The target is a LytTr DNA-binding domain protein from Paenibacillaceae.

Target sequence: MKENYEIFGVKVVGEKEYGEHEFFSIEDIYFIDIWSPKKNYHVPRIHTKDGTYTVPLTLEAFKKGFSCFSHFVQLDNGNLVNIKQIERVVETAYATTVHFKNCKESANVSRNKKHIITHILDRDRRPK

Starting minibinder sequence: MKTLEEYKKLAKKAWELFLESDPEEVENGRPIAKVYEEEEPGKPPASNAILILPNGEPEVFYF

Backbone model:
């Protein structure tokens, strides 16, 4: 039986506008990227089903803490992606991105990481 | 082992220190790392993340 884990983080309610600290489940995380809310500071921006959160931590700290969860994978130098939540992959001449259900934001995929998502999408593809 | 309220206080304090940080007042522009090093000596200074298990017990990940 899987256990649910939650994080206590700050709700981002607008550009540089913050709400209260709230718990959110790691299972609801779509992806985490890097964000600079203050000059020279880089903190994780955590995109979830219930909105966007942040904490005063580094992305590298999250990578280490999430290493026990095999479905959180770095697809670009600046992200950590919940590959269970990927709905669609978009390739253009200039970029590859992954997209999430009911989420406007997308995560970048570096060229040398594309093999990770192609395999996953082939596994989940059921045309009939 | 910390209680849920103690973990919540640590998270809120870390955020308050982050908000109060001024890059011009800190020599190398890394107040986040300094805050964690000063707040929890002898532990990895990188960060704290609080996870709540399904049974309601808190767990702190030191990254």
């Amino acid at each position: 039986m899987k256990e649910n884990y939650e994080i206590f983080g700050v709700k981002v309610v607008g550009e540089k506008e913050y709400g209260e600290h709230e718990f959110f489940s790691i299972e609801d995380i779509y992806f985490i990227d890097i964000w600079s809310p203050k000059k020279n500071y880089h903190v994780p921006r955590i995109h979830t089903k219930d909105g966007t959160y942040t904490v005063p931590l580094t992305l590298e700290a999250f990578k280490k803490g999430f290493s026990c969860f095999s479905h959180f994978v770095q697809l670009d130098n600046g992200n950590l992606v919940n590959i269970k939540q990927i709905e669609r992959v978009v390739e253009t001449a200039y970029a590859t991105t992954v997209h999430f259900k009911n989420c406007k934001e997308s995560a970048n995929v570096s060229r040398n990481k594309k093999h990770i998502i192609t395999h996953i999408l082939d596994r989940d593809r059921r045309p009939k | 082992m910390k209680t849920l309220e103690e973990y919540k206080k640590l998270a809120k304090k870390a955020w308050e220190l982050f908000l109060e940080s001024d890059p011009e007042e800190v020599e190398n522009g890394r107040p986040i790392a300094k805050v964690y090093e000063e707040e929890e000596p002898g532990k990895p200074p990188a960060s704290n993340a609080i996870l709540i298990l399904p049974n309601g017990e808190p767990e702190v990940f030191y990254f």

All structures and binding outcomes described here are computational predictions, and none has been measured.

## Round 1

Changing the binder's Ser47 to Met, Ile52 to His and Phe63 to Gln is expected to weaken the complex. In the starting design, Ile52 on the first strand pairs its backbone with target Glu6 and lies against target Phe23. The terminal Phe63 rests on target Ala61, Phe62, Lys64 and Gly65, while loop residue Ser47 only grazes target Leu57 and Ala61.

The variant cannot be placed reliably on the target. Making two hydrophobic contact residues polar is a plausible cause, although no edit is tested alone. The starting design remains the incumbent, the best design so far.

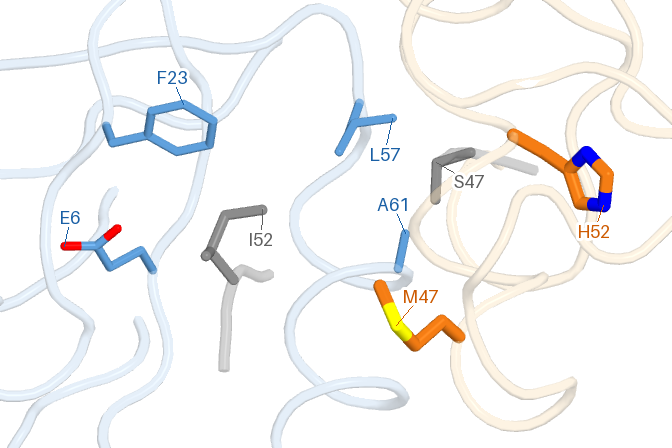
Ser47 to Met and Ile52 to His, laid onto the earlier pose, with old side chains in gray, new ones in orange, and target Glu6, Phe23, Leu57 and Ala61 in blue. These views use one predicted model apiece and draw its polar contacts as dashes; the text follows the consensus of the predictions, so the two can differ.

## Round 2

Relative to the incumbent, a variant with Lys12 to Glu, Ser21 to Met and Ala49 to Pro is predicted to bind better. On the first helix, Lys12 touches target Phe8 and His21, whereas Glu12 keeps only His21. In the following loop, the backbone hydrogen bond from position 21 moves from target Lys38 to Tyr41. Pro49 has no lasting contact where alanine brushed target Leu57.

The whole binder also shifts. Its Leu19 reaches target Tyr18, its Pro23 reaches target Asn40, and its Phe18 lets go of target Lys38. The gain may come from this repositioning and cannot be assigned to one edit. All three are carried forward.

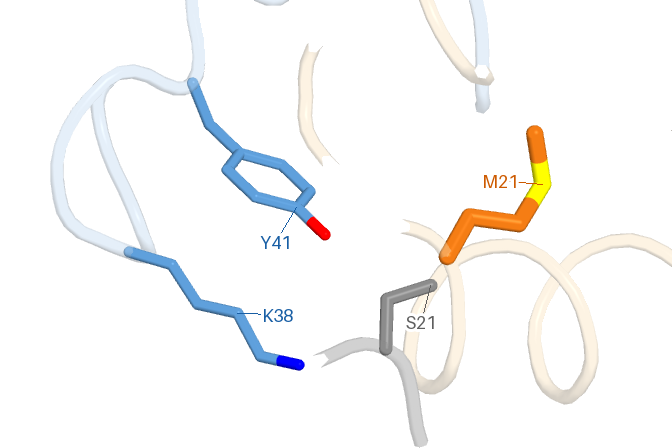
Ser21 to Met, with target Lys38 and Tyr41.

## Round 3

Phe61 to Leu is predicted to destabilize the complex severely. Phe61, on the binder's second strand, makes only glancing contact with target Gly65, yet the leucine variant has no dependable binding pose. So marginal a contact does not explain so large a loss. The incumbent stands.

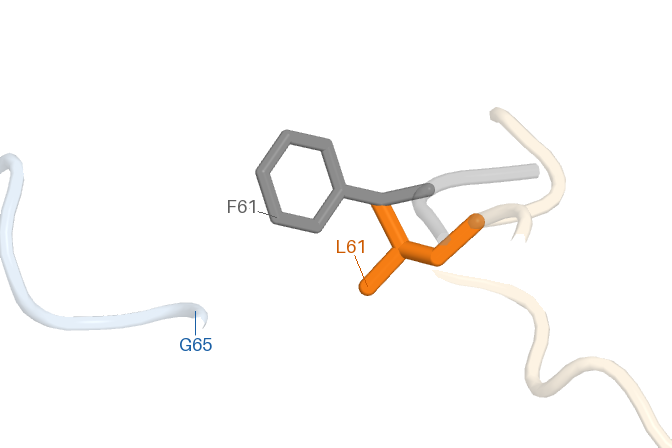
Phe61 to Leu, laid onto the earlier pose beside target Gly65.

## Round 4

The affinity of the Glu12 to Asp variant is estimated to be lower than the incumbent's. Glutamate lies against target His21, while aspartate hydrogen-bonds to it, and the binder's Phe18 and Leu19 gain backbone hydrogen bonds to target Tyr41. Since the charge is unchanged, the longer side chain may simply fit the histidine better. Added hydrogen bonds do not guarantee a better prediction, and Glu12 stays.

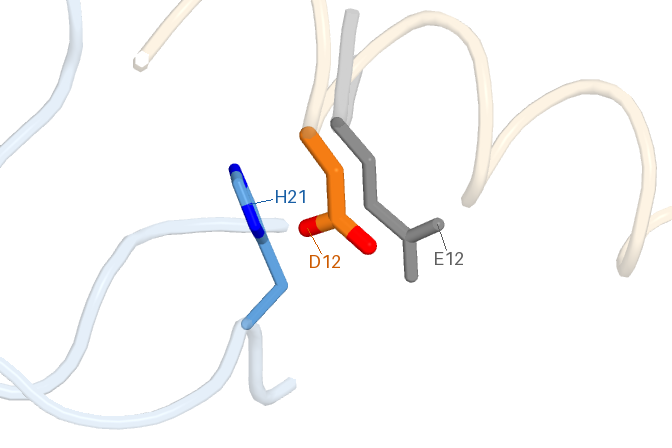
Glu12 to Asp, with target His21.

## Round 5

Together, Leu19 to Gln, Ala46 to Met and Phe63 to Tyr are expected to weaken the complex. Gln19, on the first helix, retains the backbone hydrogen bond to target Lys38 but loses leucine's contact with target Tyr18. Loop position 46 makes no persistent contact in either form. In the incumbent, Phe63 covers target Leu57, Ala61, Phe62, Gly65 and Phe66; Tyr63 meets only Ala61 and Lys64.

The pose moves, and the binder's Pro23 leaves target Asn40. Added polarity at two nonpolar contacts could account for the result, though the effects cannot be separated. None of the edits is kept.

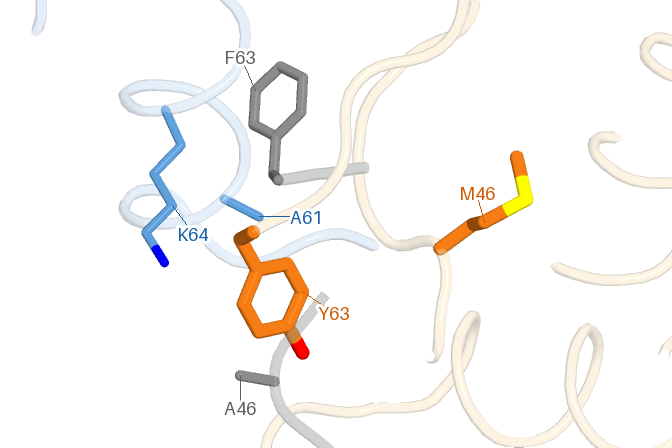
Phe63 to Tyr and Ala46 to Met, with the old binder laid onto the new pose near target Ala61 and Lys64.

## Round 6

With Pro23 to Glu, the design is predicted to bind worse than the incumbent. The proline ring sits against Asn40 and Tyr41 in a target loop, and the glutamate variant yields no trustworthy pose. Proline both restricts its own loop and offers a compact nonpolar surface to the tyrosine, and a flexible, charged residue presumably does neither well. Pro23 is retained.

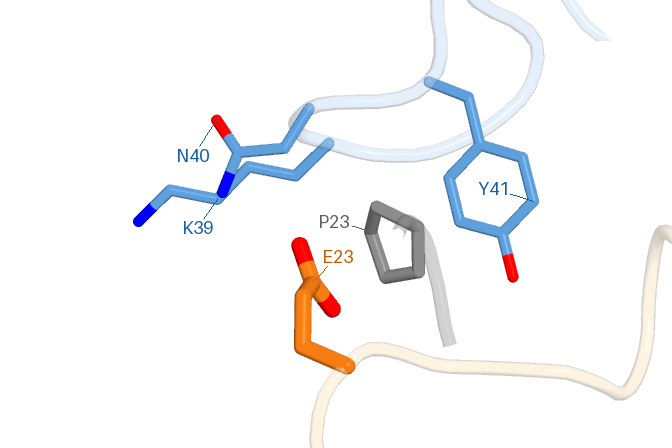
Pro23 to Glu, laid onto the earlier pose beside target Lys39, Asn40 and Tyr41.

## Round 7

The predicted outcome of Glu12 to Ser, Pro23 to Leu and Ile50 to Ala is a much less stable complex. In the incumbent, Glu12 meets target His21, Pro23 meets target Asn40 and Tyr41, and Ile50 on the first strand nestles among target Ile7, Val55 and Leu57. The variant's placement is uncertain. Alanine would probably underfill that aliphatic patch, but the other edits also disturb contact sites and may share the blame. All three are discarded.

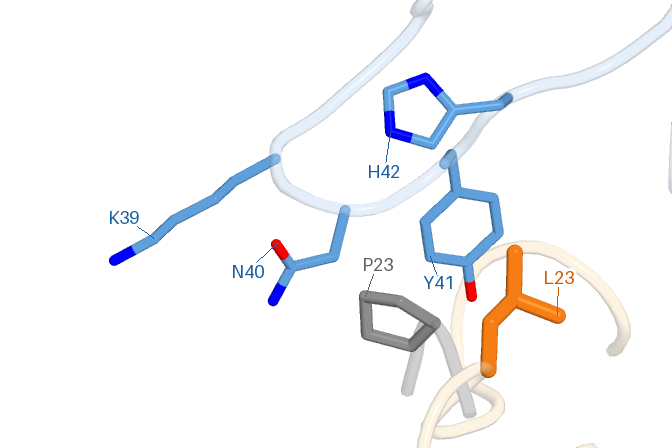
Pro23 to Leu, with target Lys39, Asn40, Tyr41 and His42.

## Round 8

For Lys8 to Gln, the estimated affinity is far below the incumbent's. Lys8 extends from the first helix across target Phe8 and Phe23, and with glutamine no reliable pose emerges. Lysine can suit an aromatic surface, because its methylene chain lies along the rings and its charge can attract their faces. The shorter, neutral glutamine may be a poor substitute on both counts. Lys8 stays.

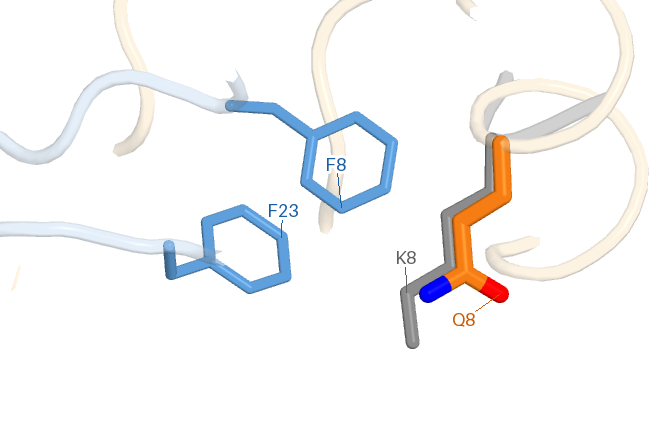
Lys8 to Gln, with target Phe8 and Phe23.

## Round 9

Glu12 to His is expected to weaken the complex greatly. The edit puts an imidazole ring where glutamate lies against target His21, and the binder can no longer be positioned with confidence. Taken with the aspartate result, this suggests that the site favors glutamate's combination of reach, flexibility and charge. The incumbent is unchanged.

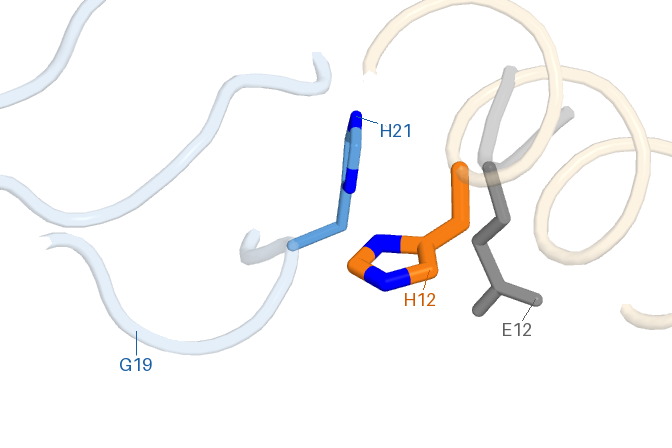
Glu12 to His, with target Gly19 and His21.

## Round 10

Compared with the incumbent, the Trp15 to Ile variant is predicted to bind far worse. From the first helix, Trp15 spans target Val10, Tyr18, His21, Thr54 and Pro56, bridging residues far apart in sequence. The isoleucine variant has no well-defined pose. Hydrophobicity alone appears insufficient here, since a small branched side chain cannot cover the area of an indole. Trp15 is kept.

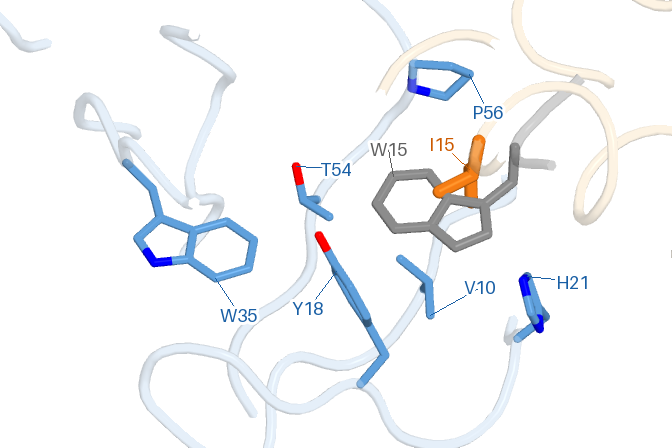
Trp15 to Ile, with target Val10, Tyr18, His21, Trp35, Thr54 and Pro56.

## Round 11

Glu12 to Asn with Met21 to Tyr is computed to destabilize the complex sharply. The incumbent uses Glu12 against target His21 and the Met21 backbone to hydrogen-bond with target Tyr41; the variant's pose is too uncertain to read contacts from. The loss fits the earlier preference for glutamate, although a bulky tyrosine could also disturb the binder's loop. Neither edit is adopted.

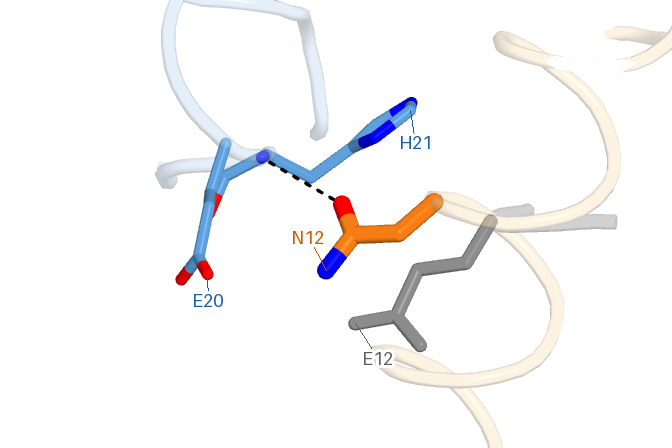
Glu12 to Asn, with target Glu20 and His21.

## Round 12

The Pro54 to Lys variant's affinity is estimated to be higher than the incumbent's. At the end of the first strand, lysine preserves proline's contact with target Tyr5 and adds a salt bridge to target Glu3. Packing also spreads along the strand, with binder Leu51 meeting target Phe23, Ile52 meeting target Ile7, and Leu53 meeting target Glu6.

The charge pair may help, as may the removal of proline, which lacks a backbone NH and fits poorly into regular strands. Lys54 joins the incumbent.

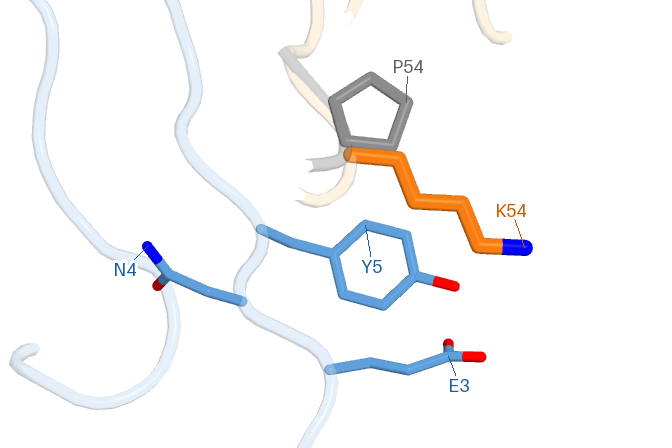
Pro54 to Lys, with target Glu3, Asn4 and Tyr5.

## Round 13

Leu53 to Gly is expected to weaken the complex. The strand now pairs in a different register from the starting design, with Leu53 rather than Ile52 bonded to the backbone of target Glu6. Glycine keeps that bond but gives up packing against target Glu6 and Phe23, and the binder's Asn55 loses its hydrogen bonds to target Asn4. The leucine side chain thus seems both to cover target surface and to steady the end of the strand. Leu53 remains.

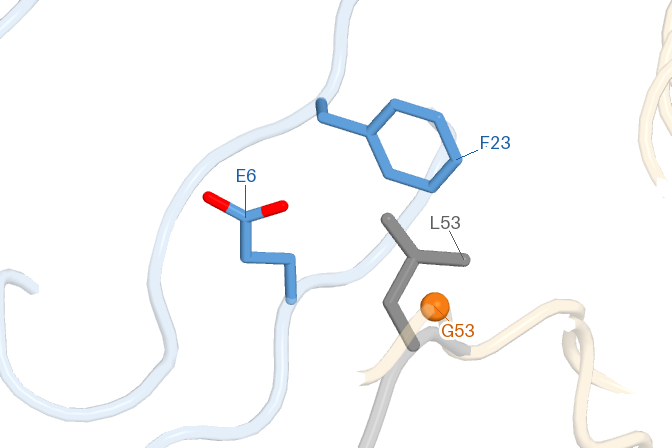
Leu53 to Gly, with target Glu6 and Phe23.

## Round 14

Relative to the incumbent, the Leu51 to Tyr variant is computed to bind worse. Leu51 pairs its backbone with target Phe8 and sets its side chain against target Phe8 and Phe23. Tyrosine loses the backbone bond and only skims target Ile7 and Phe8. The larger ring may not fit where the strands meet, and a new contact between binder Leu4 and target Phe23 does not compensate. The edit is dropped.

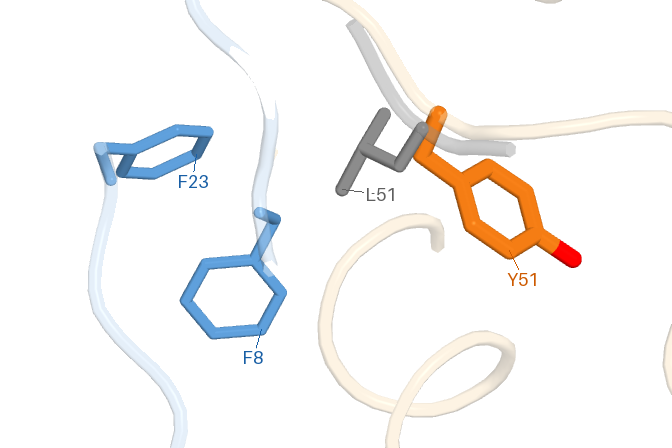
Leu51 to Tyr, with target Phe8 and Phe23.

## Round 15

Ile32 to Val with Phe61 to Leu is predicted to stabilize the complex. Ile32 on the second helix touches target Pro56, and Phe61 now grazes target Tyr5, but neither replacement holds a steady contact. Elsewhere, binder Leu4, Leu19 and Glu27 gain contacts with target Phe23, Tyr41 and Thr58, respectively. Binder Leu51 parts from target Phe23, and Lys54 loses its salt bridge to target Glu3.

The contacts at the edited sites do not explain the gain, which may reflect repacking within the binder. Phe61 to Leu fares very poorly alone in round 3, so its effect appears to depend on context, perhaps Val32 or Lys54. Both edits are carried forward.

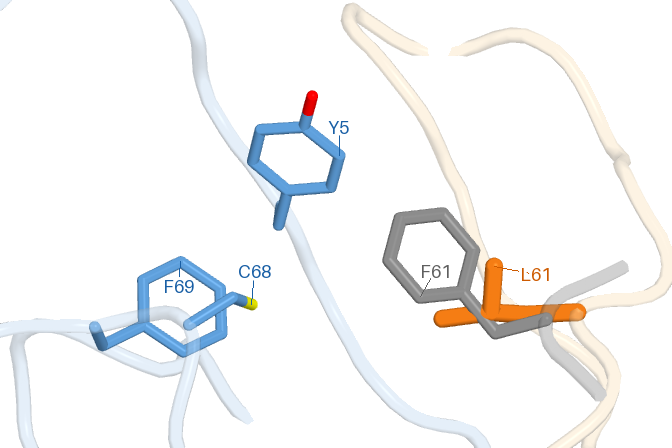
Phe61 to Leu, with target Tyr5, Cys68 and Phe69.

## Round 16

With Phe63 to Met, the estimated affinity rises above the incumbent's. Both side chains contact target Leu57, Phe62, Gly65 and Phe66, so new partners do not account for the difference. Methionine is nonpolar but more flexible than phenylalanine, and it may conform more closely to this largely helical patch. Met63 enters the incumbent.

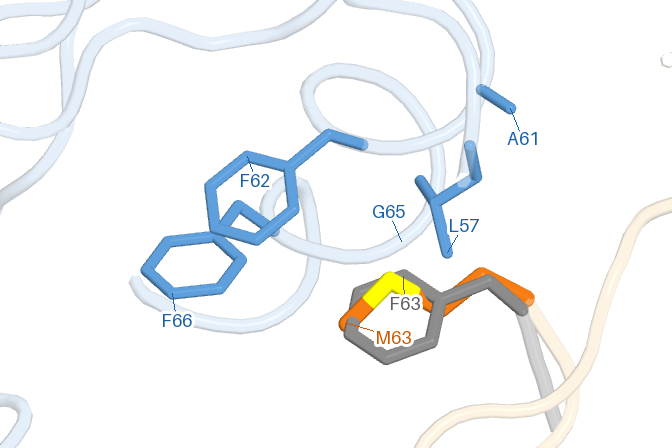
Phe63 to Met, with target Leu57, Ala61, Phe62, Gly65 and Phe66.

## Round 17

Trp15 to Asn is expected to weaken the complex greatly. Asparagine still touches target Val10, His21 and Pro56 and adds a hydrogen bond to His21, but it no longer reaches target Tyr18, Thr54 or Val55. Among other adjustments, binder Phe18 loses target Leu57, Met63 trades target Phe62 for Ala61, and Glu12 and Leu51 gain target Phe8 and Phe23, respectively. As with isoleucine, the likely deficit is the broad surface of the indole. Trp15 stays.

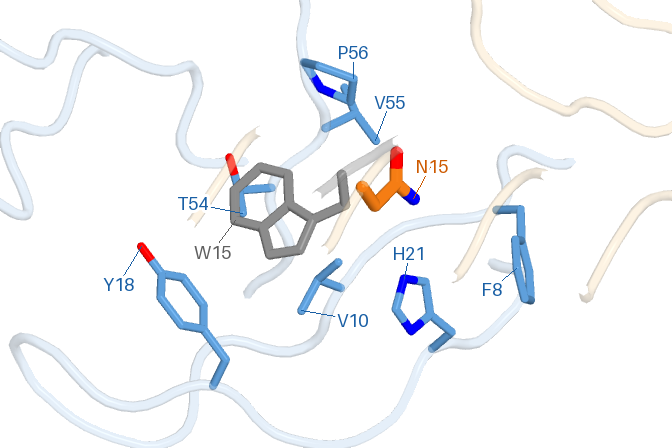
Trp15 to Asn, with target Phe8, Val10, Tyr18, His21, Thr54, Val55 and Pro56.

## Round 18

A variant carrying Glu37 to Asn, Glu57 to Lys and Met63 to Phe is predicted to bind worse than the incumbent. Binder positions 37, in a loop, and 57, on the second strand, have no sustained target contact before or after. The restored Phe63 touches target Leu57, Phe62 and Gly65 but misses Phe66. This agrees with the preference for methionine in round 16, although the charge changes may also contribute. The edits are set aside.

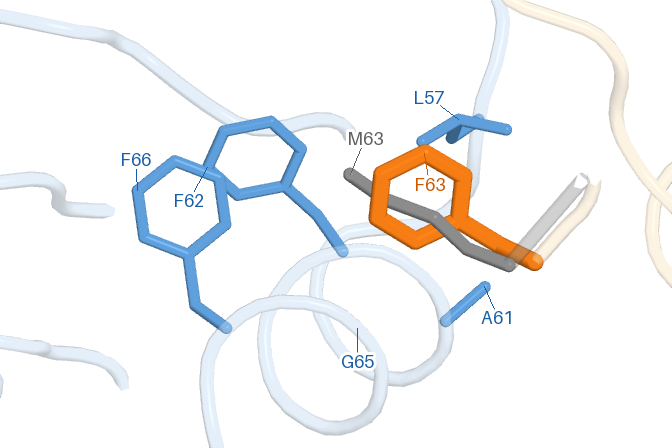
Met63 to Phe, with target Leu57, Ala61, Phe62, Gly65 and Phe66.

## Round 19

The computed outcome of Lys8 to Trp is a strongly destabilized complex. Tryptophan lies against target Phe8 and Phe23 just as lysine does, so the contacts leave the loss unexplained. Both glutamine and tryptophan remove a positive charge and a slender, flexible chain, and either feature may matter here. Lys8 is retained.

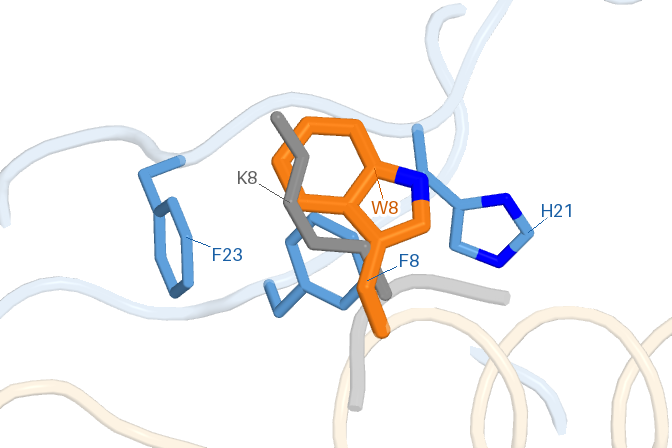
Lys8 to Trp, with target Phe8, His21 and Phe23.

## The final design

The best design is the incumbent from round 16. It carries Lys12 to Glu, Ser21 to Met, Ile32 to Val, Ala49 to Pro, Pro54 to Lys, Phe61 to Leu and Phe63 to Met. It is predicted to bind far better than the starting design, and its interface is modelled with confidence.

Final sequence: MKTLEEYKKLAEKAWELFLEMDPEEVENGRPVAKVYEEEEPGKPPASNPILILKNGEPEVLYM

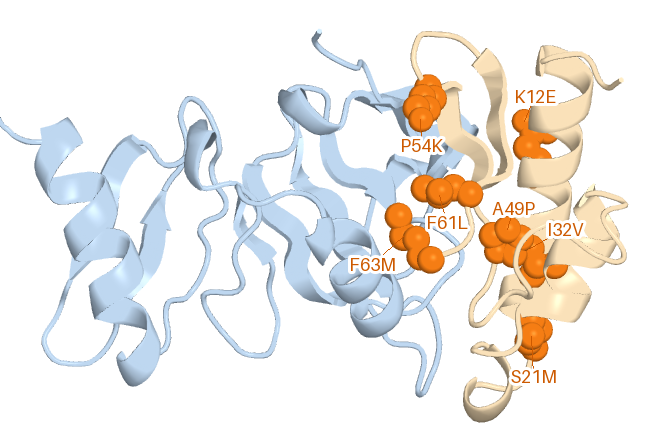
The whole final complex, with the target in pale blue, the binder in pale orange and the side chains that differ from the start as orange spheres.

## What the target wants from a binder

On the binder's first helix, the predictions favor tryptophan at position 15, spread across the target surface around Val10, Tyr18, His21 and Pro56. They also favor lysine at 8 against target Phe8 and Phe23, and glutamate at 12 beside target His21. Further along, the backbones of binder residues 18, 19 and 21 hydrogen-bond to target Tyr41, and proline is preferred at 23 against the same target loop.

The binder's first strand is modelled pairing with target Glu6 and Phe8, with Asn55 extending the pairing to target Asn4. The favored designs have medium-sized aliphatic side chains at positions 50 to 53 and lysine in place of proline at 54, even though its salt bridge does not persist. At position 63, a flexible, nonpolar methionine best suits target Leu57, Phe62, Gly65 and Phe66 among the residues tried.

The predictions argue against shrinking the binder's Trp15, replacing Lys8 or Glu12, putting an acidic residue at 23, a bulky ring at 51 or glycine at 53. Polar residues at 63 and alanine at 50 also look unfavorable, though they appear only alongside other edits. Leucine at 61 is favored only in the presence of Val32 and Lys54, so even a position with little target contact is best judged together with the rest of the binder.